The target, a bacterial DUF5678 domain-containing protein: MEKVSLEQAKRQYAGQWLAFLVTEETPTGELLGHLIAHNRDRKELHRELRKRKVTKAYVTFAGPVVKPGYVVIL

The starting binder, a nanobody (VHH): EVQLVESGGGLVQPGGSLTLSCAASGFVSSFFSRAWYRQAPGKKRELVAGIDPRGNADYMDSVKGRFTISRDNAKNSVYLQMNSLRAEDTAVYYCATRVFEDYNLYTVWGQGTLVTVSS

Predicted structure:
Amino acid sequence: MEKVSLEQAKRQYAGQWLAFLVTEETPTGELLGHLIAHNRDRKELHRELRKRKVTKAYVTFAGPVVKPGYVVIL
Amino acid sequence: EVQLVESGGGLVQPGGSLTLSCAASGFVSSFFSRAWYRQAPGKKRELVAGIDPRGNADYMDSVKGRFTISRDNAKNSVYLQMNSLRAEDTAVYYCATRVFEDYNLYTVWGQGTLVTVSS
């Protein structure tokens, strides 16, 4: 599976909640990894993560945000 | 709780050198990159240099060839060697790292150390 930056994923799925597996951070602070899931509804995103047995993901909103993202452990 | 403390700033003449140090207290993962930022009066904070866990570094264009970032994971420290200093390098320098703590992923900043380059 090809790595993508979190910023690229946010541009592609603007207006959605993202679940992102962070695998590295570049020297400039870009987070790279894999987009695990995305959904306009946060509760549906969490339901998908549980159904797919995702154990850990960084959850953030792709759009104007007033709060930082958070890590979930399932 | 992770805290970062910068040191090594001061007054230096143009062409001079300084070494900045950043020591971390608490647990800081070697997974994340370390970085130096600076902020001059009336300007936005800007990335000066970053270094990933493998030692790969990146620099803003104006400091390439003059500044060197390095890290010592055993000492939980990051350094910025500044050579051939210029007046435009005058700024407060901040170190930064990401931390994962209590299910949160966030950036920790130091309090800053002032570098003044002046005749």

The site centred on a strand and loop of the target, Val22 to Gly29. The binder's CDR1 lay along the strand, CDR2 met Pro27 and Thr28, and Arg98 of CDR3 formed a salt bridge with target Glu25. Other CDR3 residues reached target Tyr58, Val71 and Ile73. Numbering is sequential along each chain and follows no antibody scheme.

All structures and binding outcomes here were computed, not measured. Each variant was made from the reference, the best design up to that point.

## Position 52

Methionine in place of Asp52, in CDR2, was predicted to be harmful. The aspartate had rested against target Pro27, whereas the variant could not be placed reliably on the target. A short polar side chain may suit this loop better.

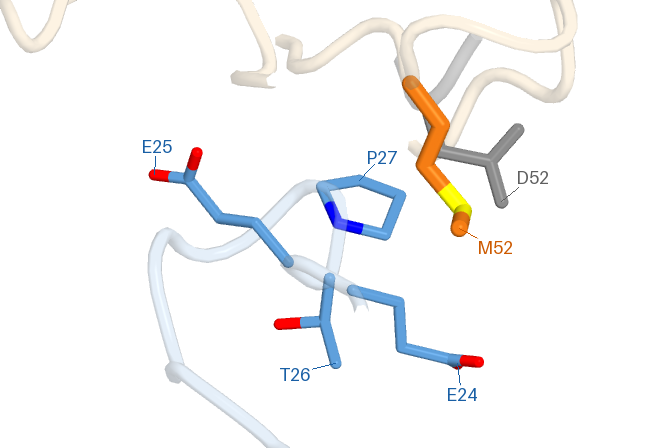
Methionine in place of Asp52 near target Glu24 to Pro27, with the old side chain gray, the new one orange and target residues blue. The close-ups each come from a single predicted structure, whose polar contacts are dashed; a bond that most other predictions lack is treated as absent in the text.

## Position 100

Glutamine in place of Phe100, in CDR3, brought a large predicted gain and became the reference. The binder shifted: CDR3 left target Val71 and Ile73, and Gln100 only grazed target Ala57 and Tyr58. New backbone-to-backbone hydrogen bonds joined binder Phe31 to target Glu25 and binder Asp102 to target Ala57, while Phe32 took over from Phe31 against target Val22. Since glutamine made so little contact, removing the ring probably helped by letting the loops settle differently.

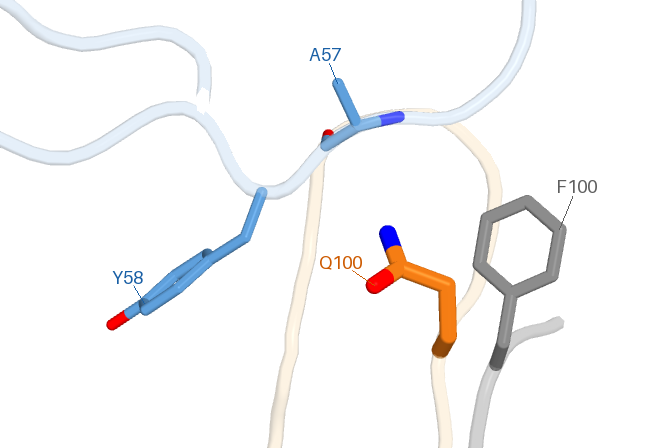
Glutamine in place of Phe100 by target Ala57 and Tyr58, with the old binder laid onto the new pose.

## Position 57

With leucine in place of the binder's Ala57, in CDR2, computed binding went down. Either side chain only brushed target Pro27. Binder Asp58 gained packing on that proline and Tyr103 on target Val54, so the contacts did not explain the loss.

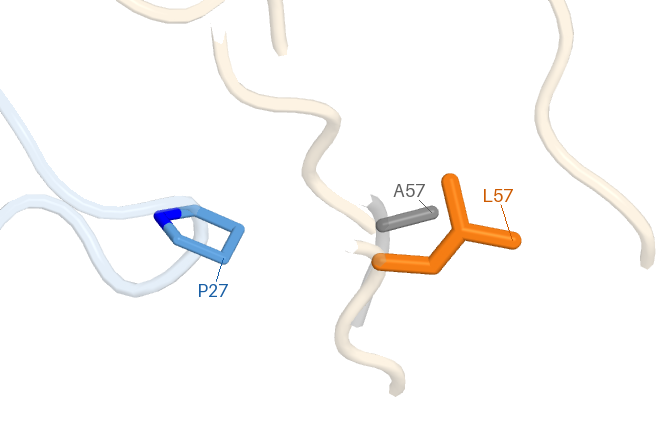
Leucine in place of binder Ala57 near target Pro27.

## Position 102

Glycine in place of Asp102, in CDR3, strengthened the modelled interaction and was carried forward. The backbone hydrogen bond with target Ala57 survived, although binder Tyr103 stopped packing on that residue. Position 102 engaged the target through its main chain, and glycine's flexibility may have eased that pairing.

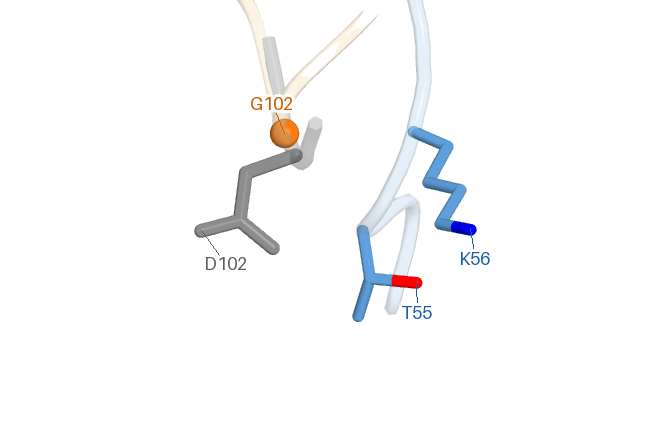
Glycine in place of Asp102 beside target Thr55 and Lys56.

## Positions 50, 51, 58 and 103

This variant put glutamate in place of Gly50, methionine in place of Ile51 and asparagine in place of Asp58 in CDR2, with methionine in place of Tyr103 in CDR3. It was expected to be a much weaker binder, and no dependable pose emerged. Tyr103 had packed against target His46, Leu49, Val54, Thr55 and Val59, while Gly50 sat close to target Pro27. Losing the ring or crowding CDR2 could each have been costly, but the effects were inseparable.

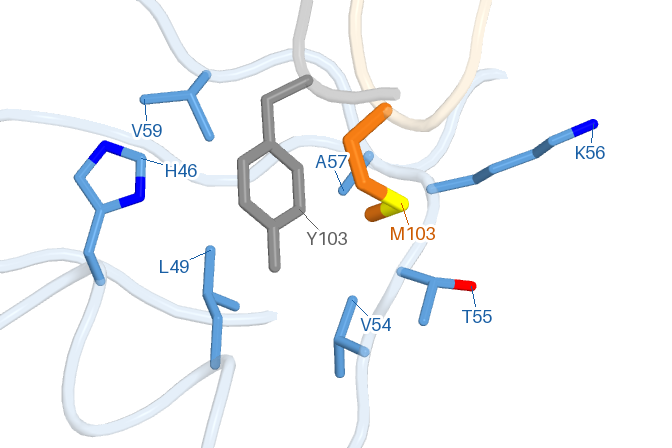
Methionine in place of Tyr103 among target His46, Leu49, Val54 and Val59, with the variant laid onto the earlier pose.

## Position 33

Alanine in place of Ser33, in CDR1, was predicted to be harmless, and the reference stayed as it was. The hydroxyl's hydrogen bonds to the backbone of target Glu25 and Thr26 disappeared, but the main-chain bond and packing with Glu25 remained. Like charges also drew close, binder Asp52 to target Glu24 and binder Arg54 to target Lys3. The hydroxyl therefore seemed dispensable.

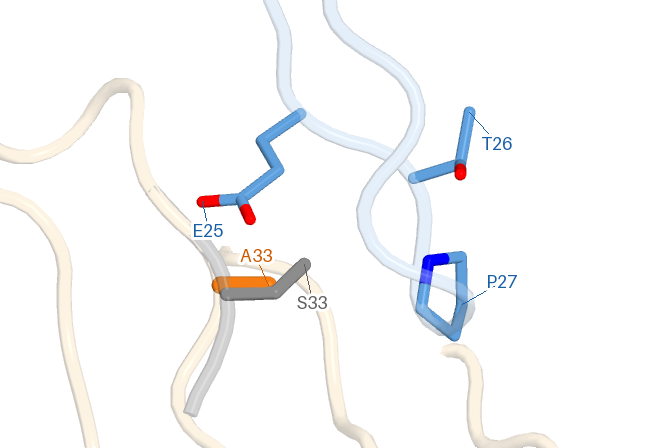
Alanine in place of Ser33 by target Glu25, Thr26 and Pro27.

## Position 102 again

Tryptophan in place of Gly102 gave a predicted loss. It kept the backbone bond with target Ala57 and added packing on target Thr55, so lost contacts were not the explanation. With aspartate and tryptophan both behind glycine, this part of CDR3 appeared to prefer having no side chain.

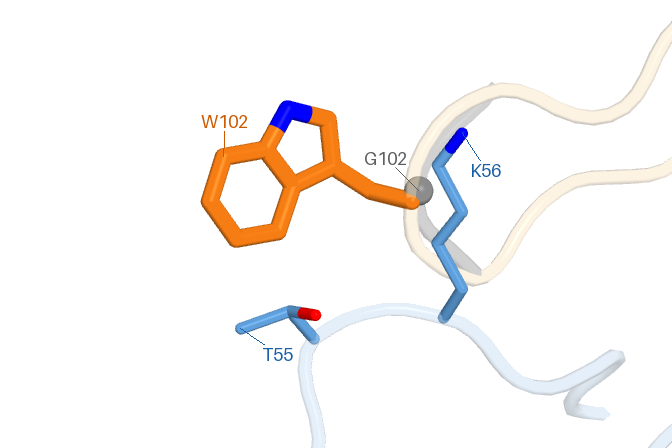
Tryptophan in place of Gly102 beside target Thr55 and Lys56.

## Positions 31, 33, 58 and 100

Alanine in place of both Phe31 and Ser33, glutamate in place of Asp58 and methionine in place of Gln100 together left computed binding about level, and the set was not kept. CDR1 lost its packing on target Thr23 and its serine hydroxyl bonds, but held its main-chain bonds to Glu25. Binder Glu58 reached target Pro27 as well as Thr28, and Met100 settled against target Ala57 and Tyr58. Gains and losses may have cancelled, or all may have been small.

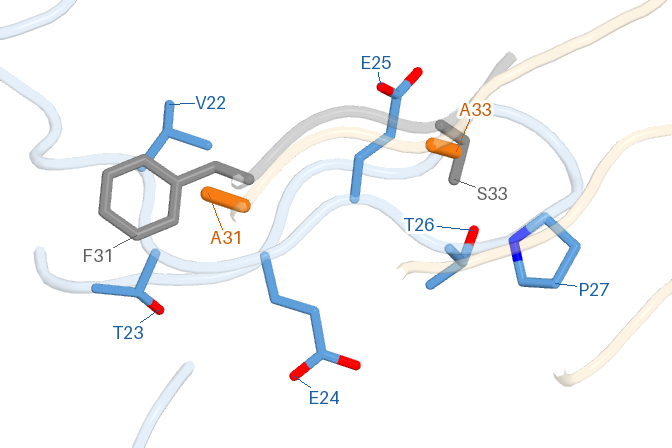
Alanine in place of Ser33 and Phe31 along target Val22 to Pro27.

## Position 31

On its own, alanine in place of Phe31 made no appreciable difference to the modelled interaction and was not adopted. Packing on target Thr23 went, while the backbone pairing with Glu25 stayed. The aromatic ring apparently added little along this strand.

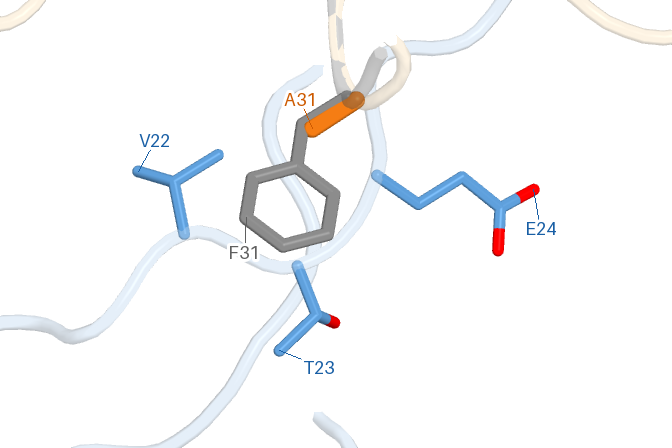
Alanine in place of Phe31 by target Val22, Thr23 and Glu24.

## Position 54

Histidine in place of Arg54, in CDR2, was predicted to be neutral, so arginine stayed. Neither residue held a lasting contact with the target, which probably explained why the change in shape and charge mattered so little.

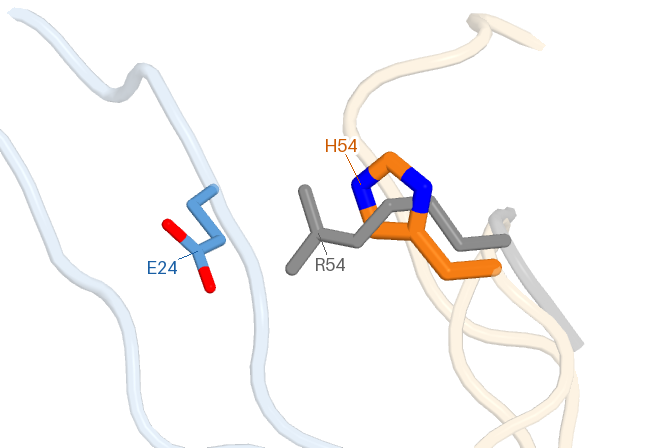
Histidine in place of binder Arg54, shown with target Glu24.

## Positions 30, 31, 58 and 100

Aspartate in place of Ser30 and valine in place of Phe31 were combined with glutamate in place of Asp58 and methionine in place of Gln100. Computed binding went up, and this variant became the reference.

Val31 packed on target Val22, Thr23 and Glu24 and kept the backbone bond with Glu25. Position 30 made no steady contact before or after. Glu58 again spanned target Pro27 and Thr28, and Met100 lay on target Ala57 and Tyr58, while binder Arg98 lost its bond to the backbone of target Gly29. Valine's branched side chain favors an extended backbone and may suit strand pairing. The mutations at 58 and 100 had already appeared in a neutral set, which hinted at a role for CDR1, but no single mutation could be credited.

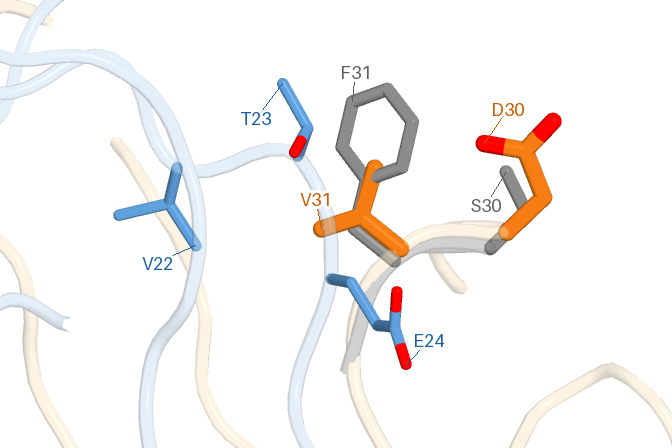
Valine in place of Phe31 and aspartate in place of Ser30, with target Val22, Thr23 and Glu24.

## Position 51

Proline in place of Ile51, in CDR2, caused a large predicted loss. Neither residue did more than skim the target loop, yet binder Ser33 lost its hydrogen bonds and packing with target Glu25. Arg98 regained its bond to target Gly29. Proline lacks a backbone NH and restricts the chain, so it may have distorted the structure supporting CDR1.

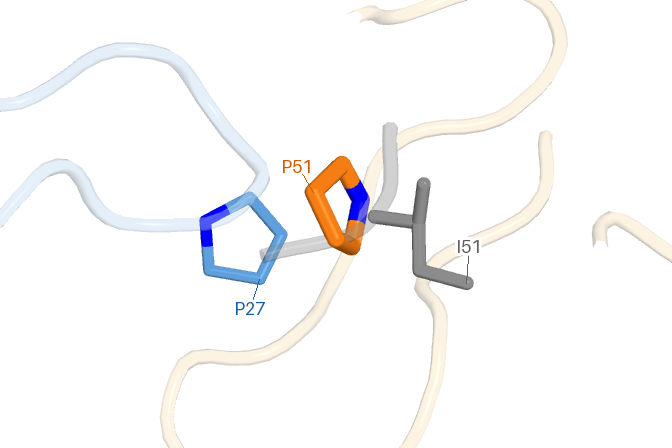
Proline in place of Ile51 near target Pro27.

## Positions 31, 99, 102 and 104

Phenylalanine in place of Val31 came with three CDR3 mutations: proline in place of Val99, aspartate in place of Gly102 and glutamate in place of Asn104. The modelled interaction became far weaker, with no trustworthy pose. Val31 and Gly102 had both paired with the target backbone, whereas Val99 and Asn104 had made little or no contact. Phe31 and Asp102 had allowed a pose earlier, so suspicion fell on proline or glutamate disturbing CDR3, though neither was tested alone.

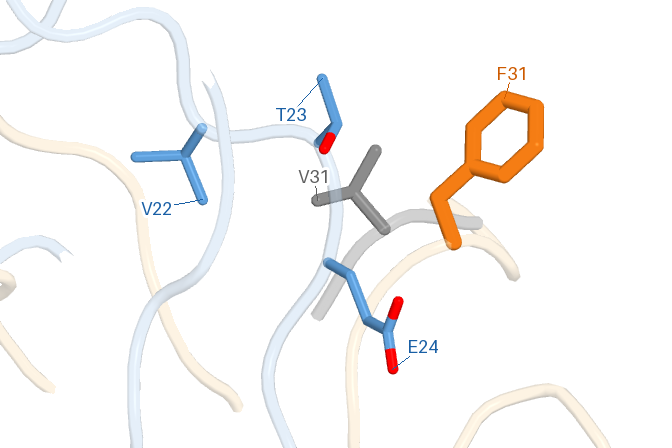
Phenylalanine in place of Val31 by target Val22 to Glu24, with the variant laid onto the earlier pose.

## Position 103

With arginine in place of Tyr103, the nanobody was expected to be a weaker binder. Arginine kept the bonds to the backbone of target Val54 and Val59 and the packing on Leu49 and Val59. It traded packing on target His46 for a hydrogen bond and lost Thr55. Binder Met100 and Gly102 both lost their hold on target Ala57, although Arg98 recovered its Gly29 bond. The tyrosine ring probably fitted this partly hydrophobic space between helix and strand better, steadying its neighbours.

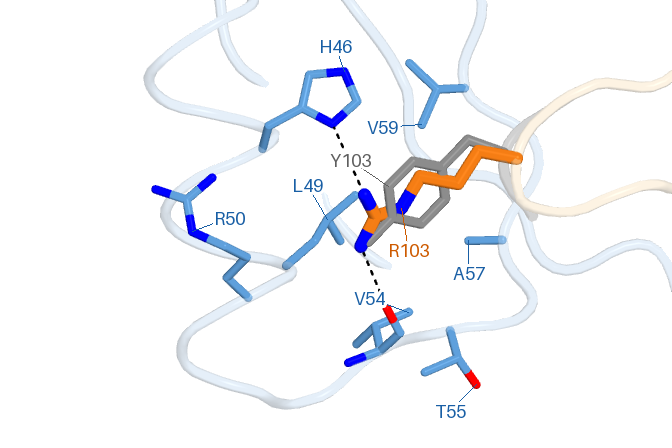
Arginine in place of Tyr103 among target His46, Leu49, Val54, Thr55 and Val59.

## Position 58

Phenylalanine in place of Glu58 produced no clear predicted gain or loss, and glutamate was retained. Both lay against target Pro27 and Thr28, suggesting that this CDR2 contact did not depend on charge.

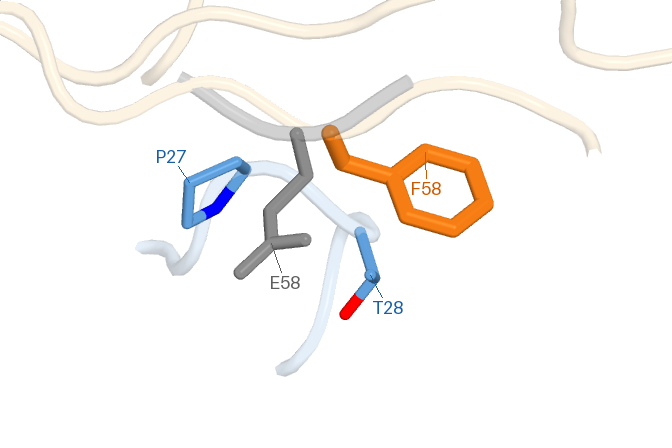
Phenylalanine in place of binder Glu58 by target Pro27 and Thr28.

## Position 54 again

Computed binding held steady with lysine in place of Arg54, leaving the reference unchanged. Like arginine and histidine, lysine found no consistent partner on the target.

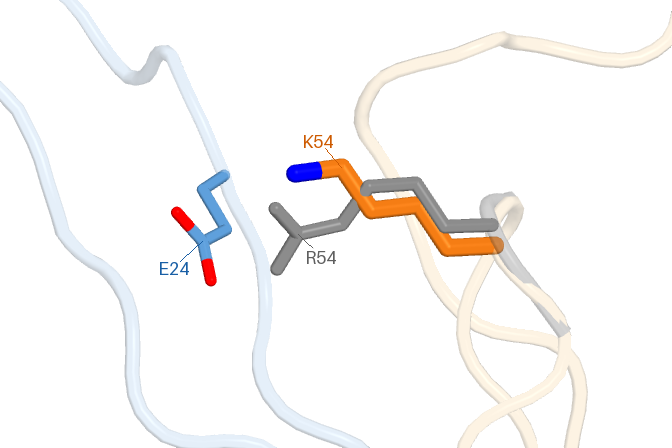
Lysine in place of binder Arg54, shown with target Glu24.

## Position 50

Alanine in place of Gly50, in CDR2, was predicted to be harmful. The new methyl group packed on target Pro27, but binder Leu47, in the framework, lost target Thr28. Arg98 lost target Leu31 while regaining its Gly29 bond, and binder Asp52 came near the like-charged target Glu24. Even a small side chain here may have nudged the target loop out of position.

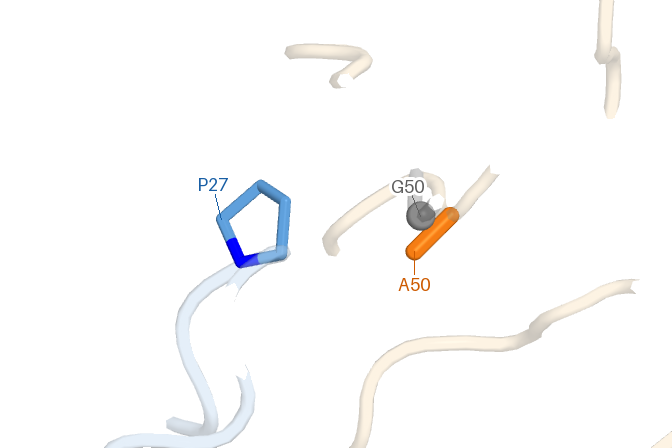
Alanine in place of Gly50 beside target Pro27.

## Positions 52, 56, 103 and 105

Valine in place of Asp52, methionine in place of Asn56, serine in place of Tyr103 and tyrosine in place of Leu105 together sent computed binding sharply down. The variant had no reliable pose. In the reference, the two CDR2 residues had bordered target Pro27, and Leu105 had packed on target Leu31 and Tyr58. Serine was unlikely to replace Tyr103's broad packing, but any of the four mutations could have contributed.

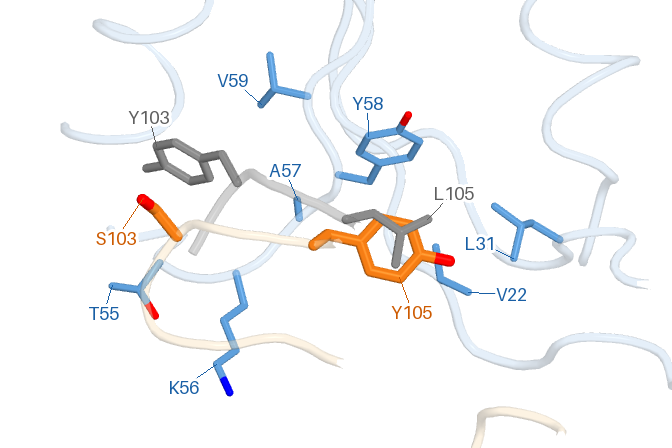
Serine in place of Tyr103 and tyrosine in place of Leu105 near target Leu31, Tyr58 and Val59, with the variant laid onto the earlier pose.

## The best design

The best design carried aspartate in place of Ser30, valine in place of Phe31, glutamate in place of Asp58, methionine in place of Phe100 and glycine in place of Asp102. It was expected to be a much stronger binder than the start, and its interface was modelled with confidence.

Its sequence: EVQLVESGGGLVQPGGSLTLSCAASGFVSDVFSRAWYRQAPGKKRELVAGIDPRGNAEYMDSVKGRFTISRDNAKNSVYLQMNSLRAEDTAVYYCATRVMEGYNLYTVWGQGTLVTVSS

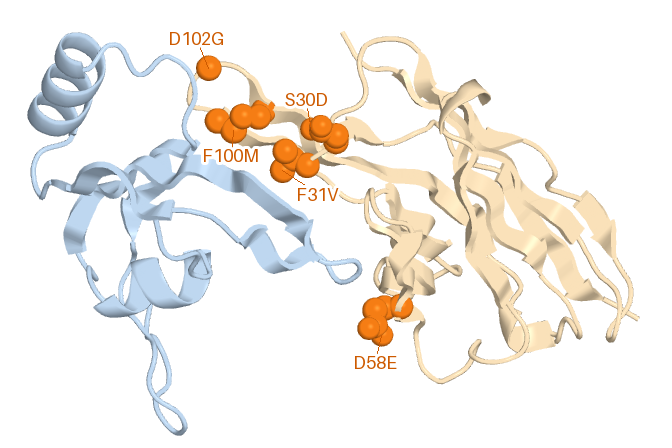
The whole final complex, with the target pale blue, the binder pale orange and side chains that differ from the start as orange spheres.

## What the target wants

The predictions favored a binder that paired its backbone with two target strands: CDR1 at Glu25, and CDR3 at Ala57 and Val59. In CDR3 they preferred glycine at 102, tyrosine at 103 against target His46 and Leu49, and a flexible glutamine or methionine over phenylalanine at 100. Valine at 31 belonged to the best combination. The Arg98 salt bridge to target Glu25 and the hydrophobic packing of Phe32 and Leu105 also featured in the interface, though none was tested alone.

Around target Pro27, the predictions favored keeping binder Gly50, Ile51, Asp52 and Ala57. They tolerated alanine at 33, histidine or lysine at 54, and phenylalanine at 58. They argued against added bulk at 50, 52, 57 or 102, proline at 51, and replacing the ring at 103.